Modelling an antibody Fv against a HicB family antitoxin

The target was a type II toxin-antitoxin system HicB family antitoxin from Desulfovibrionaceae, possibly a single domain of the full protein. The binder was an antibody Fv, whose heavy chain (HC) and light chain (LC) residues are numbered sequentially along each chain. All structures and binding outcomes described here were computed, and none was measured.

Target sequence: MRITIQMTQESDLVWRASALELPEVEARGESPQRAAQKVQALALRRLAERLEGDDFVPVLEDIAFDMPYFEPVAER

Starting design: VH: DVKLQESGGGLVQPGGSLKLSCAASGFTIDKYLMSWVRQTPEKRLEWVAYITSEEGKTYYPDTVKGRFTISRDNAKNTLYLQMNSLKEDTAMYYCARSYRNKKYGNYMDVWGAGTTVTVSS VL: DIQMTQSPSSLSASLGGKVTITCKASQDLLRFLAWYQHKPGKGPRLLIHYASRLQPGIPSRFSGSGSGRDYSFSISNLEPEDIATYYCLQNSPPSTFGGGTKLEIK

Computed backbone of the complex, before any changes:
């Protein structure tokens, strides 16, 4: 399962991270690393809760986190 | 045009004090994160203070905490650095403005030409 | 704090040539890294932000790349005006600079 981490700098010292595939998973931190780490932790807890609570949850073979970046485009 | 100009540098004895000024033009300093960065004689660049655009919160590395105070006067559009108990602080001091982009982060995009502080006995 | 290791500390190259400078971080920067040019008597000049995005007005012969902990900066078609010291900066608080690279053109 791949989980896409989205990142936004909301203010001078606040980053918000979220998980695209797990919409309820978001966190804020004073650095992008801290925000991403908090989201990773919350995502893993949510997946653990699904595995523990659901009758038809498939076996997870792997988990990966994608950190998207924006390729530069020609400035207009 | 957007510009920053530092002043107030000079020769000072160990234990002494100086107050640096940074005059801004072409933008209003309270809308941006503002920083002081110094270049040591060894040509290393070090952050020494910043003040946030929103609440004006101030931050310092341990090397200067308690000795340096960053402040701003929005009416004069001027940033300040009060430096006390000077010791191993000889450097060229720059002020800088940071531009924030929600996707790409916060980057020091405008710098002054610097003012020299020399601490010698 | 995030440690930045910049290499090389100095280099010499011919006009019209190409040089590459690297920065390695102690943690993932999530591409929050900038490159600066610094000439004596002037303030640093921002060239590149977010690892690879050129600032307006910066020639395309300057480029940046990288992700995670490993980042590169290159100058192609070297010109005399490129004589300077170059620094990387990681932008996560507290911000830290690489040690710098002094470029000479022979």
């Amino acid at each position: 399962m791949r989980i896409t981490i989205q990142m936004t700098q909301e203010s001078d010292l606040v980053w918000r991270a979220s998980a695209l595939e797990l919409p309820e998973v978001e966190a804020r931190g004073e650095s992008p690393q801290r925000a991403a780490q908090k989201v990773q932790a919350l995502a893993l807890r949510r997946l653990a809760e699904r595995l523990e609570g659901d009758d038809f949850v498939p076996v997870l073979e792997d988990i990966a986190f994608d950190m998207p970046y924006f390729e530069p485009v020609a400035e207009r | 045009d957007v510009k920053l100009q530092e002043s107030g540098g000079g020769l000072v004895q160990p234990g002494g004090s100086l107050k640096l000024s940074c005059a801004a033009s072409g933008f209003t300093i309270d809308k941006y994160l503002m920083s002081w960065v110094r270049q040591t004689p060894e040509k290393r660049l070090e952050w020494v203070a910043y003040i946030t655009s929103e609440e004006g919160k101030t931050y310092y590395p341990d090397t200067v905490k308690g000795r340096f105070t960053i402040s701003r006067d929005n009416a004069k559009n001027t940033l300040y650095l009060q430096m006390n108990s000077l010791k191993e602080d000889t450097a060229m001091y720059y002020c800088a403005r940071s531009y924030r982009n929600k996707k790409y982060g916060n980057y020091m995009d405008v710098w002054g030409a610097g003012t020299t502080v020399t601490v010698s006995s | 704090d995030i440690q930045m290791t910049q290499s090389p500390s100095s280099l010499s190259a011919s006009l019209g040539g190409k040089v590459t400078i690297t920065c390695k971080a102690s943690q993932d920067l999530l591409r929050f890294l900038a490159w600066y040019q610094h000439k004596p008597g002037k303030g640093p000049r921002l060239l590149i932000h977010y690892a690879s995005r050129l600032q307006p007005g910066i020639p395309s012969r300057f480029s940046g790349s990288g992700s995670g902990r490993d980042y590169s900066f290159s100058i192609s078609n070297l010109e005399p005006e490129d004589i300077a010291t170059y620094y990387c900066l990681q932008n996560s608080p507290p911000s830290t600079f690489g040690g710098g690279t002094k470029l000479e053109i022979k």

The site spanned three parts of the target. The HC faced the strand around Gln9 and the adjoining loop bearing Asp12 and Leu13. The LC met Trp15 and the start of a helix at Pro32, and both chains reached the loop running from Met67 to Pro72. A script chose the replacements, and each candidate was built on and compared with the working design, the best one found up to that point.

Candidate 1. The variant with LC F32Y and LC S92D was predicted to bind the target more readily than the starting design. In CDR-L3, LC Ser92 had rested against target Pro32 and hydrogen-bonded to Gln33. Asp92 instead hydrogen-bonded to Ser31 and formed a salt bridge with Arg34, a natural partner for a carboxylate. In CDR-L1, LC Tyr32 kept the phenylalanine's contacts with target Trp15 and Pro32 but lost Met7. The new charge pair plausibly helped, although neither replacement was tested alone. Both were carried forward.

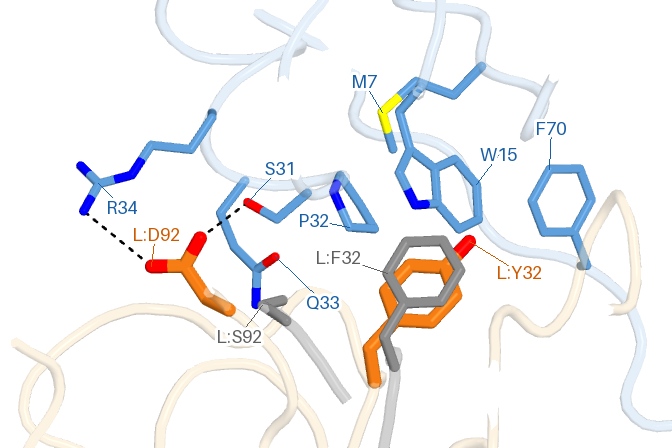
LC S92D and LC F32Y near target Trp15, Ser31, Pro32 and Arg34, with old side chains in gray, new ones in orange and target residues in blue. In every panel, a dashed line is a polar contact in that particular model; the description keeps to bonds found in a majority of the models.

Candidate 2. Compared with the working design, the binder carrying HC K57R showed a gain in predicted affinity. HC Lys57, in CDR-H2, had made no lasting contact, whereas arginine hydrogen-bonded to the backbone of target Asp12. Its broad guanidinium group offers more hydrogen-bond donors than lysine's amine, which may explain the new bond. HC Asn106 also gained a bond to Asp12, and HC Glu54 no longer sat close to that like charge. The replacement was kept.

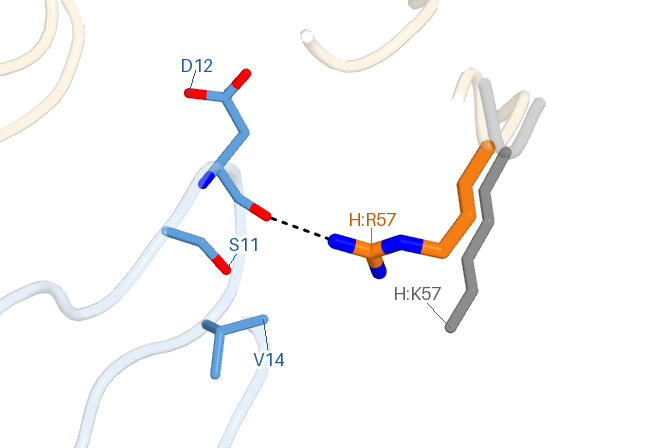
HC K57R beside target Ser11, Asp12 and Val14.

Candidate 3. Two replacements were made, HC R100S and LC A51T, and the predicted outcome was an improvement in binding. In CDR-H3, HC Arg100 had lain along target Gln9, Ser11 and Asp12 and formed a salt bridge with the aspartate. Ser100 made just a hydrogen bond to Asp12, and HC Asn106 lost its bond to that residue. A small hydroxyl may fit this crowded spot more easily than a long, charged side chain. LC position 51 stayed off the target, though an indirect contribution could not be excluded. Both replacements entered the working design.

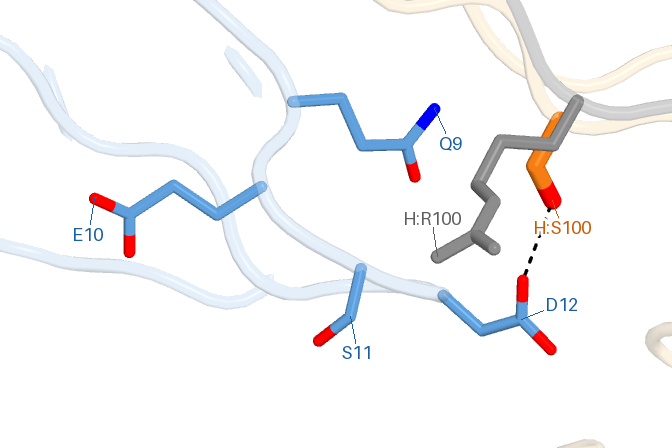
HC R100S with target Gln9, Glu10, Ser11 and Asp12.

Candidate 4. Here HC Y32S lowered predicted binding sharply. Both tyrosine and serine only grazed target Asp12 from this CDR-H1 position. However, neighbouring HC Leu33 lost its backbone hydrogen bond to Asp12 and its contact with Leu13, and HC Arg57 also let go of Asp12. The aromatic ring may have supported the loops that held this part of the target. Tyrosine was retained.

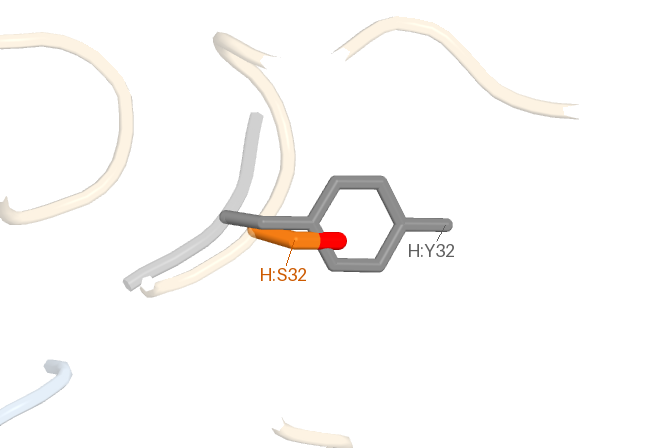
HC Y32S, with no target residue close enough to be drawn.

Candidate 5. When HC I29V and LC N91Q were tried together, modelled binding dropped steeply. Neither position, in CDR-H1 and CDR-L3 respectively, held the target before or after. A few nonpolar contacts appeared elsewhere, but HC Leu33 and HC Arg57 lost their hydrogen bonds to target Asp12. Even conservative replacements can shift a loop, though the contacts did not reveal which one mattered. The pair was discarded.

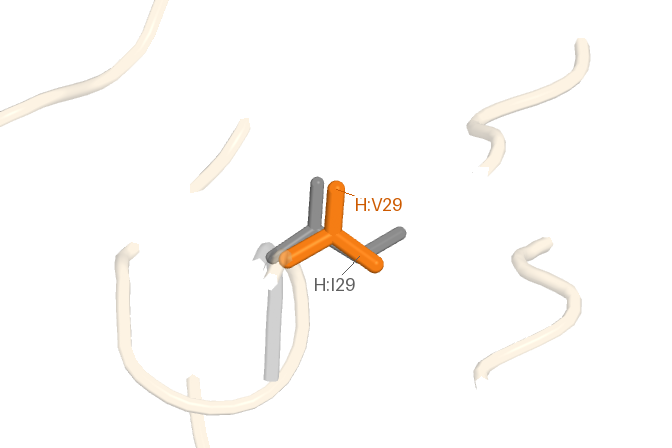
HC I29V, with no target residue near enough to appear.

Candidate 6. In the LC S95A variant, predicted recognition of the target was poorer. Neither serine nor alanine engaged the target from this CDR-L3 position. Nevertheless, LC Asp92 sat less snugly against target Arg34, and HC Leu33 lost its hold on Asp12. The hydroxyl may have helped to shape the loop, so the effect was presumably indirect. Serine stayed.

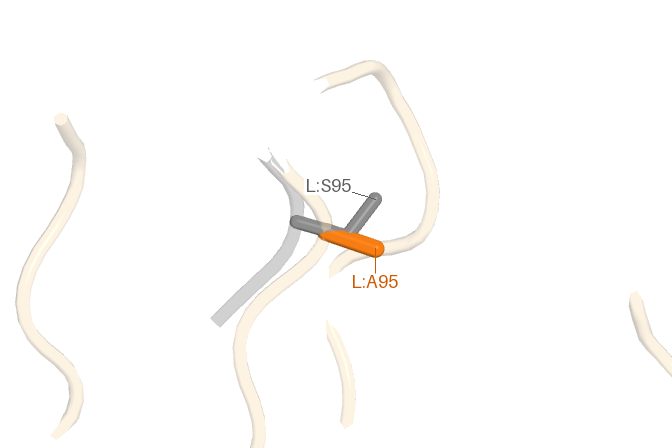
LC S95A, shown without target residues because none lay close enough.

Candidate 7. The variant with HC R57Y and HC K102T was predicted to bind far less readily than the working design. HC Arg57 had bonded to the backbone of target Asp12, while HC Lys102 in CDR-H3 had used its own backbone to bond to Thr8 and Gln9. The variant could not be placed reliably on the target, so its contacts were unknown. Tyrosine lacks arginine's charge and flexibility, and branched threonine can constrain a backbone, so either could have contributed. Neither was kept.

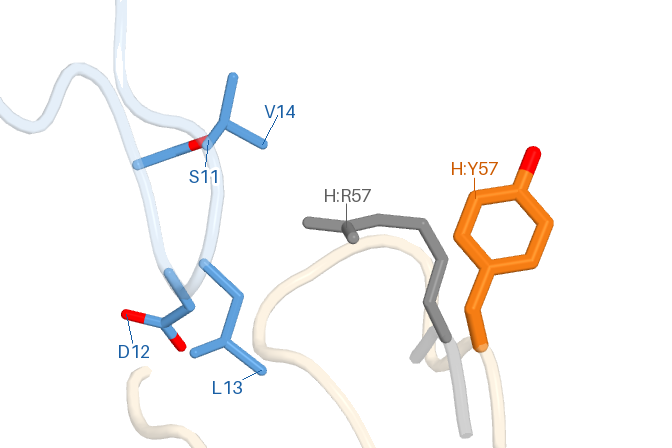
HC R57Y laid onto the working design's pose, near target Ser11, Asp12, Leu13 and Val14.

Candidate 8. Relative to the working design, the binder carrying HC T52D and LC L30S showed a large loss of predicted affinity. HC Thr52 in CDR-H2 had rested against target Asp12, and LC Leu30 in CDR-L1 had covered Pro32, Gln33 and Met67. No dependable binding arrangement emerged for the variant. An aspartate beside Asp12 would be expected to repel it, and serine would give up much of leucine's nonpolar surface, but these effects were not separated. Both replacements were dropped.

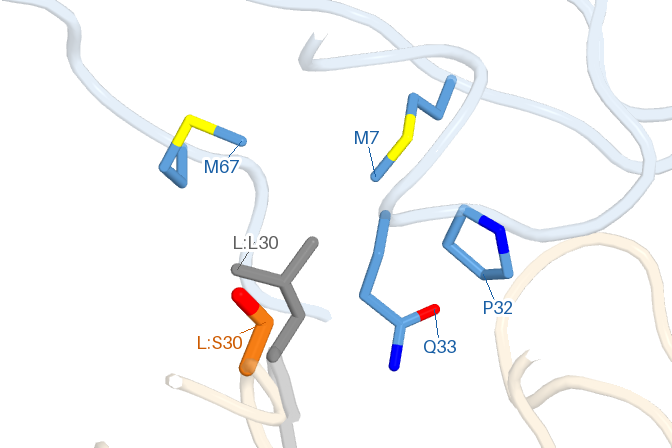
LC L30S superimposed on the working design's pose, with target Met7, Pro32, Gln33 and Met67.

Candidate 9. The replacement HC Y59W was made, and the computed result was a decline in binding. HC Tyr59 in CDR-H2 had lain against target Leu13 and Glu30. Tryptophan lost Leu13 and only brushed Glu30, while HC Leu33 also slipped from Leu13. The larger ring system apparently could not settle into the tyrosine's place, which showed that added bulk need not add contact. Tyrosine remained.

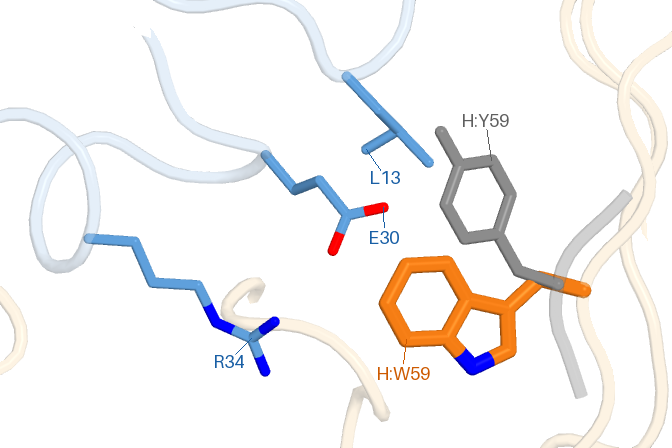
HC Y59W near target Leu13, Glu30 and Arg34.

Candidate 10. Here LC R53Y greatly lowered predicted binding. From CDR-L2, LC Arg53 had leaned on target Pro72, hydrogen-bonded to the backbone of Val73 and formed a salt bridge with Glu75. Tyrosine preserved only the Pro72 contact. This stretch of the target seemed to need arginine's polar interactions as well as surface coverage. Arginine was retained.

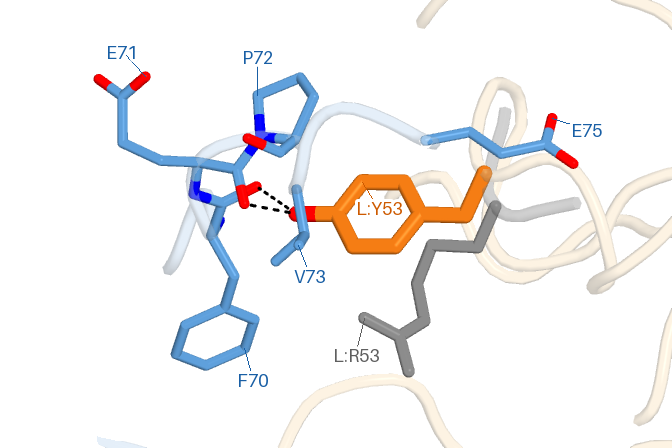
LC R53Y beside target Pro72, Val73 and Glu75.

Candidate 11. With HC E54P and LC R53K introduced, modelled binding fell substantially. Although lysine preserved the positive charge, it kept none of LC Arg53's contacts with target Pro72, Val73 or Glu75, suggesting that the guanidinium's reach and shape mattered. HC position 54 stayed clear of the target, but adjacent HC Ser53 lost a hydrogen bond to Asp12, perhaps because proline distorted CDR-H2. Either replacement could have caused the fall, and neither was adopted.

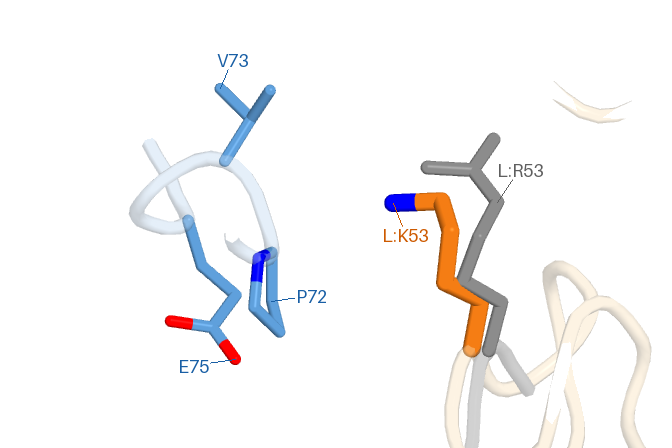
LC R53K with target Pro72, Val73 and Glu75.

Candidate 12. In the LC Y32R variant, predicted recognition was much poorer. LC Tyr32 had nestled against target Trp15 and Pro32, and the arginine variant gave no trustworthy model of the complex. Those nonpolar rings probably suited an aromatic partner, whether the original phenylalanine or tyrosine, better than a flexible, charged one. Tyrosine stayed in place.

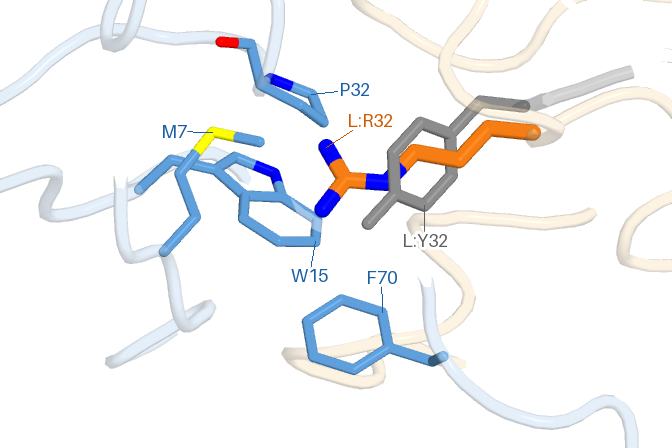
LC Y32R laid onto the working design's pose, near target Met7, Trp15, Pro32 and Phe70.

Candidate 13. The HC K102S variant was expected to bind far less readily than the working design. Serine kept lysine's backbone hydrogen bonds to target Thr8 and Gln9, so the local contacts did not explain the result. Farther away, HC Leu33 lost its grip on Asp12. Lysine's length or charge may have mattered indirectly, which would also fit the threonine in candidate 7. The replacement was discarded.

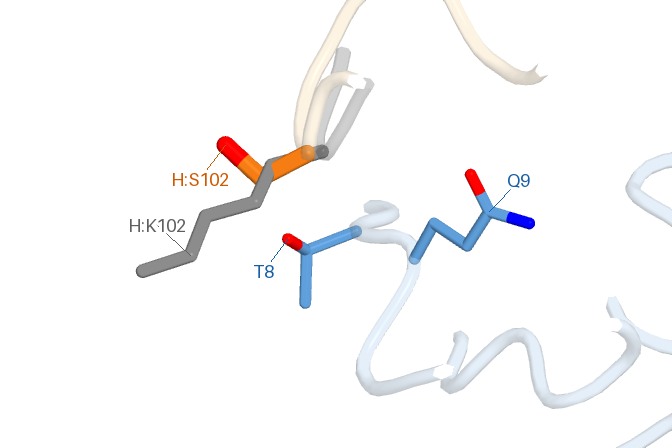
HC K102S alongside target Thr8 and Gln9.

Candidate 14. Against the working design, the binder carrying HC N101V and HC Y107H showed a loss of predicted affinity. HC Asn101 had bonded through its backbone to target Gln9, whereas valine only skimmed Glu75. Histidine lost the faint contact that HC Tyr107 had made with Glu75. In addition, HC Ser100 switched from Asp12 to Gln9, and HC Lys102 lost its backbone pairing with Gln9. The pair appeared to disturb how CDR-H3 lay along the target strand, and it was set aside.

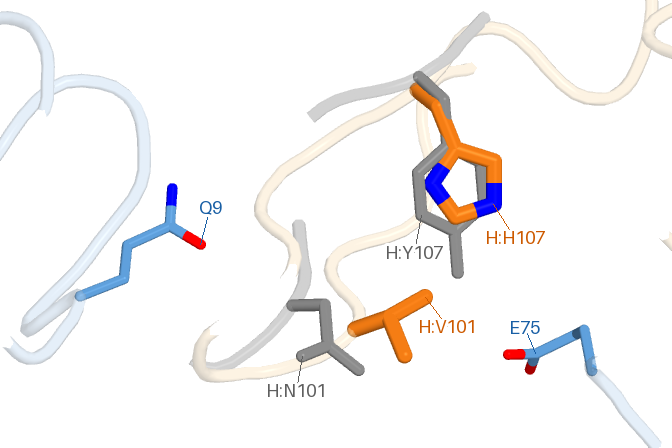
HC N101V and HC Y107H with target Gln9 and Glu75.

Candidate 15. The binder was given HC L33S, and the predicted outcome was a large decline. HC Leu33 in CDR-H1 had bonded to target Asp12 through its backbone and pressed against both Asp12 and Leu13. Serine hydrogen-bonded to Asp12 but lost the close packing. HC Tyr50 and HC Asn106 gained bonds to the aspartate, while HC Ser53 and HC Ser100 lost bonds to it. The rearranged polar network apparently could not make up for leucine's nonpolar bulk, and leucine was kept.

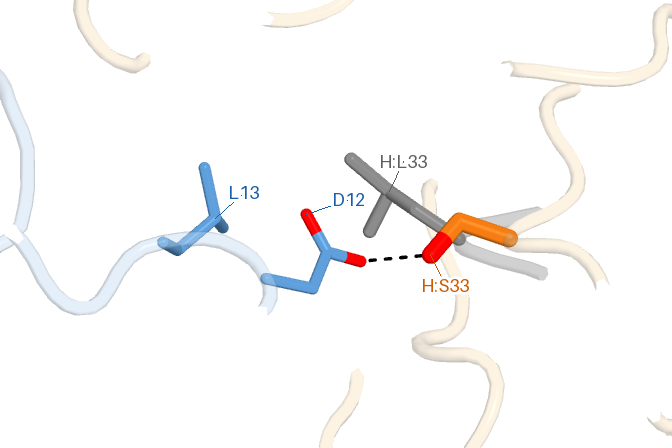
HC L33S next to target Asp12 and Leu13.

Candidate 16. Here HC Y104M together with LC L54Y lowered predicted binding markedly. HC Tyr104 in CDR-H3 had lain against target Phe70 and Glu71 and hydrogen-bonded to the Glu71 backbone. Methionine, with neither ring nor hydroxyl, touched that loop only lightly. In CDR-L2, LC Tyr54 reached target Arg76 where leucine had made no contact, but several HC bonds to Asp12 disappeared. Losing Tyr104 was a plausible but unisolated cause. Neither replacement was carried forward.

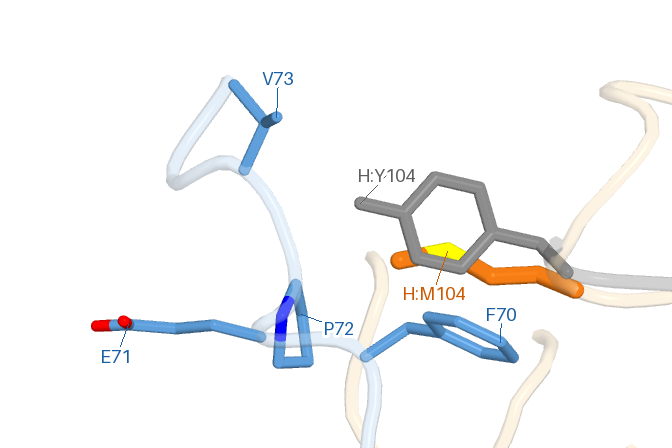
HC Y104M near target Phe70, Glu71, Pro72 and Val73.

Candidate 17. When LC Y32M and LC D92H were tried, modelled binding dropped heavily. The pair removed the aromatic ring facing target Trp15 and Pro32, along with the carboxylate that engaged Ser31 and Arg34. The variant's position on the target was too uncertain for new contacts to be read. Methionine lacks a flat ring and histidine lacks a negative charge, so both were plausible liabilities. The working design was unchanged.

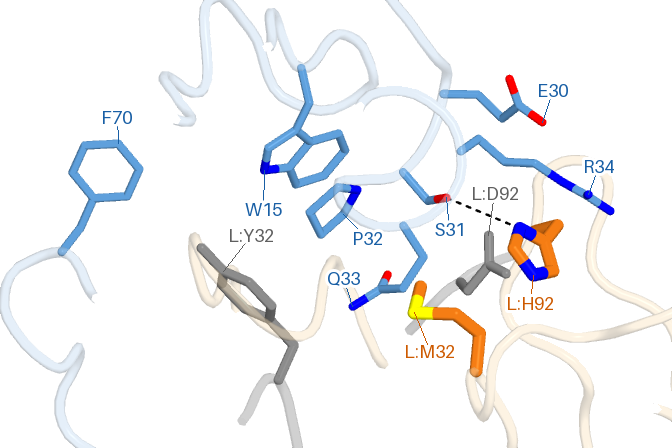
LC D92H and LC Y32M overlaid on the working design's pose, with target Trp15, Ser31, Pro32 and Arg34.

The best design overall was candidate 3, which carried HC K57R and R100S with LC F32Y, A51T and S92D. It was predicted to bind far better than the starting design, and its interface was modelled with confidence.

Final design: VH: DVKLQESGGGLVQPGGSLKLSCAASGFTIDKYLMSWVRQTPEKRLEWVAYITSEEGRTYYPDTVKGRFTISRDNAKNTLYLQMNSLKEDTAMYYCARSYSNKKYGNYMDVWGAGTTVTVSS VL: DIQMTQSPSSLSASLGGKVTITCKASQDLLRYLAWYQHKPGKGPRLLIHYTSRLQPGIPSRFSGSGSGRDYSFSISNLEPEDIATYYCLQNDPPSTFGGGTKLEIK

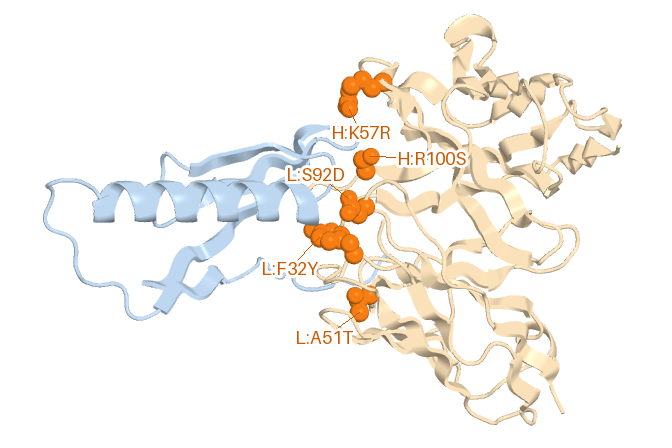
The whole final complex, with the target in pale blue, the binder in pale orange and side chains that differ from the start as orange spheres.

The predictions favored a close, largely polar surround for target Asp12, supplied by HC Ser53, Arg57 and Ser100 and the backbone of HC Leu33. Beside it, target Leu13 was best covered by the side chains of HC Leu33, Tyr50 and Tyr59. Along target Thr8 and Gln9, the favored arrangement was backbone bonding from HC Asn101 and Lys102, with the lysine side chain retained.

Around the target helix, the predictions favored an aromatic ring at LC 32 for Trp15 and Pro32, leucine at LC 30, and aspartate at LC 92 for Ser31 and Arg34. For the target loop from Phe70 to Glu75, they favored tyrosine at HC 104 and arginine at LC 53. The preferences at HC 100, 101 and 104 and at LC 30 and 92 were less certain, because they came from paired replacements.

The predictions argued against shrinking HC Leu33 or Lys102, enlarging HC Tyr59, putting a positive charge at LC 32, or replacing LC Arg53. More tentatively, they disfavored an acid beside target Asp12. They also favored preserving residues such as HC Tyr32 and LC Ser95, which made little or no contact themselves but whose replacement loosened the modelled hold on Asp12.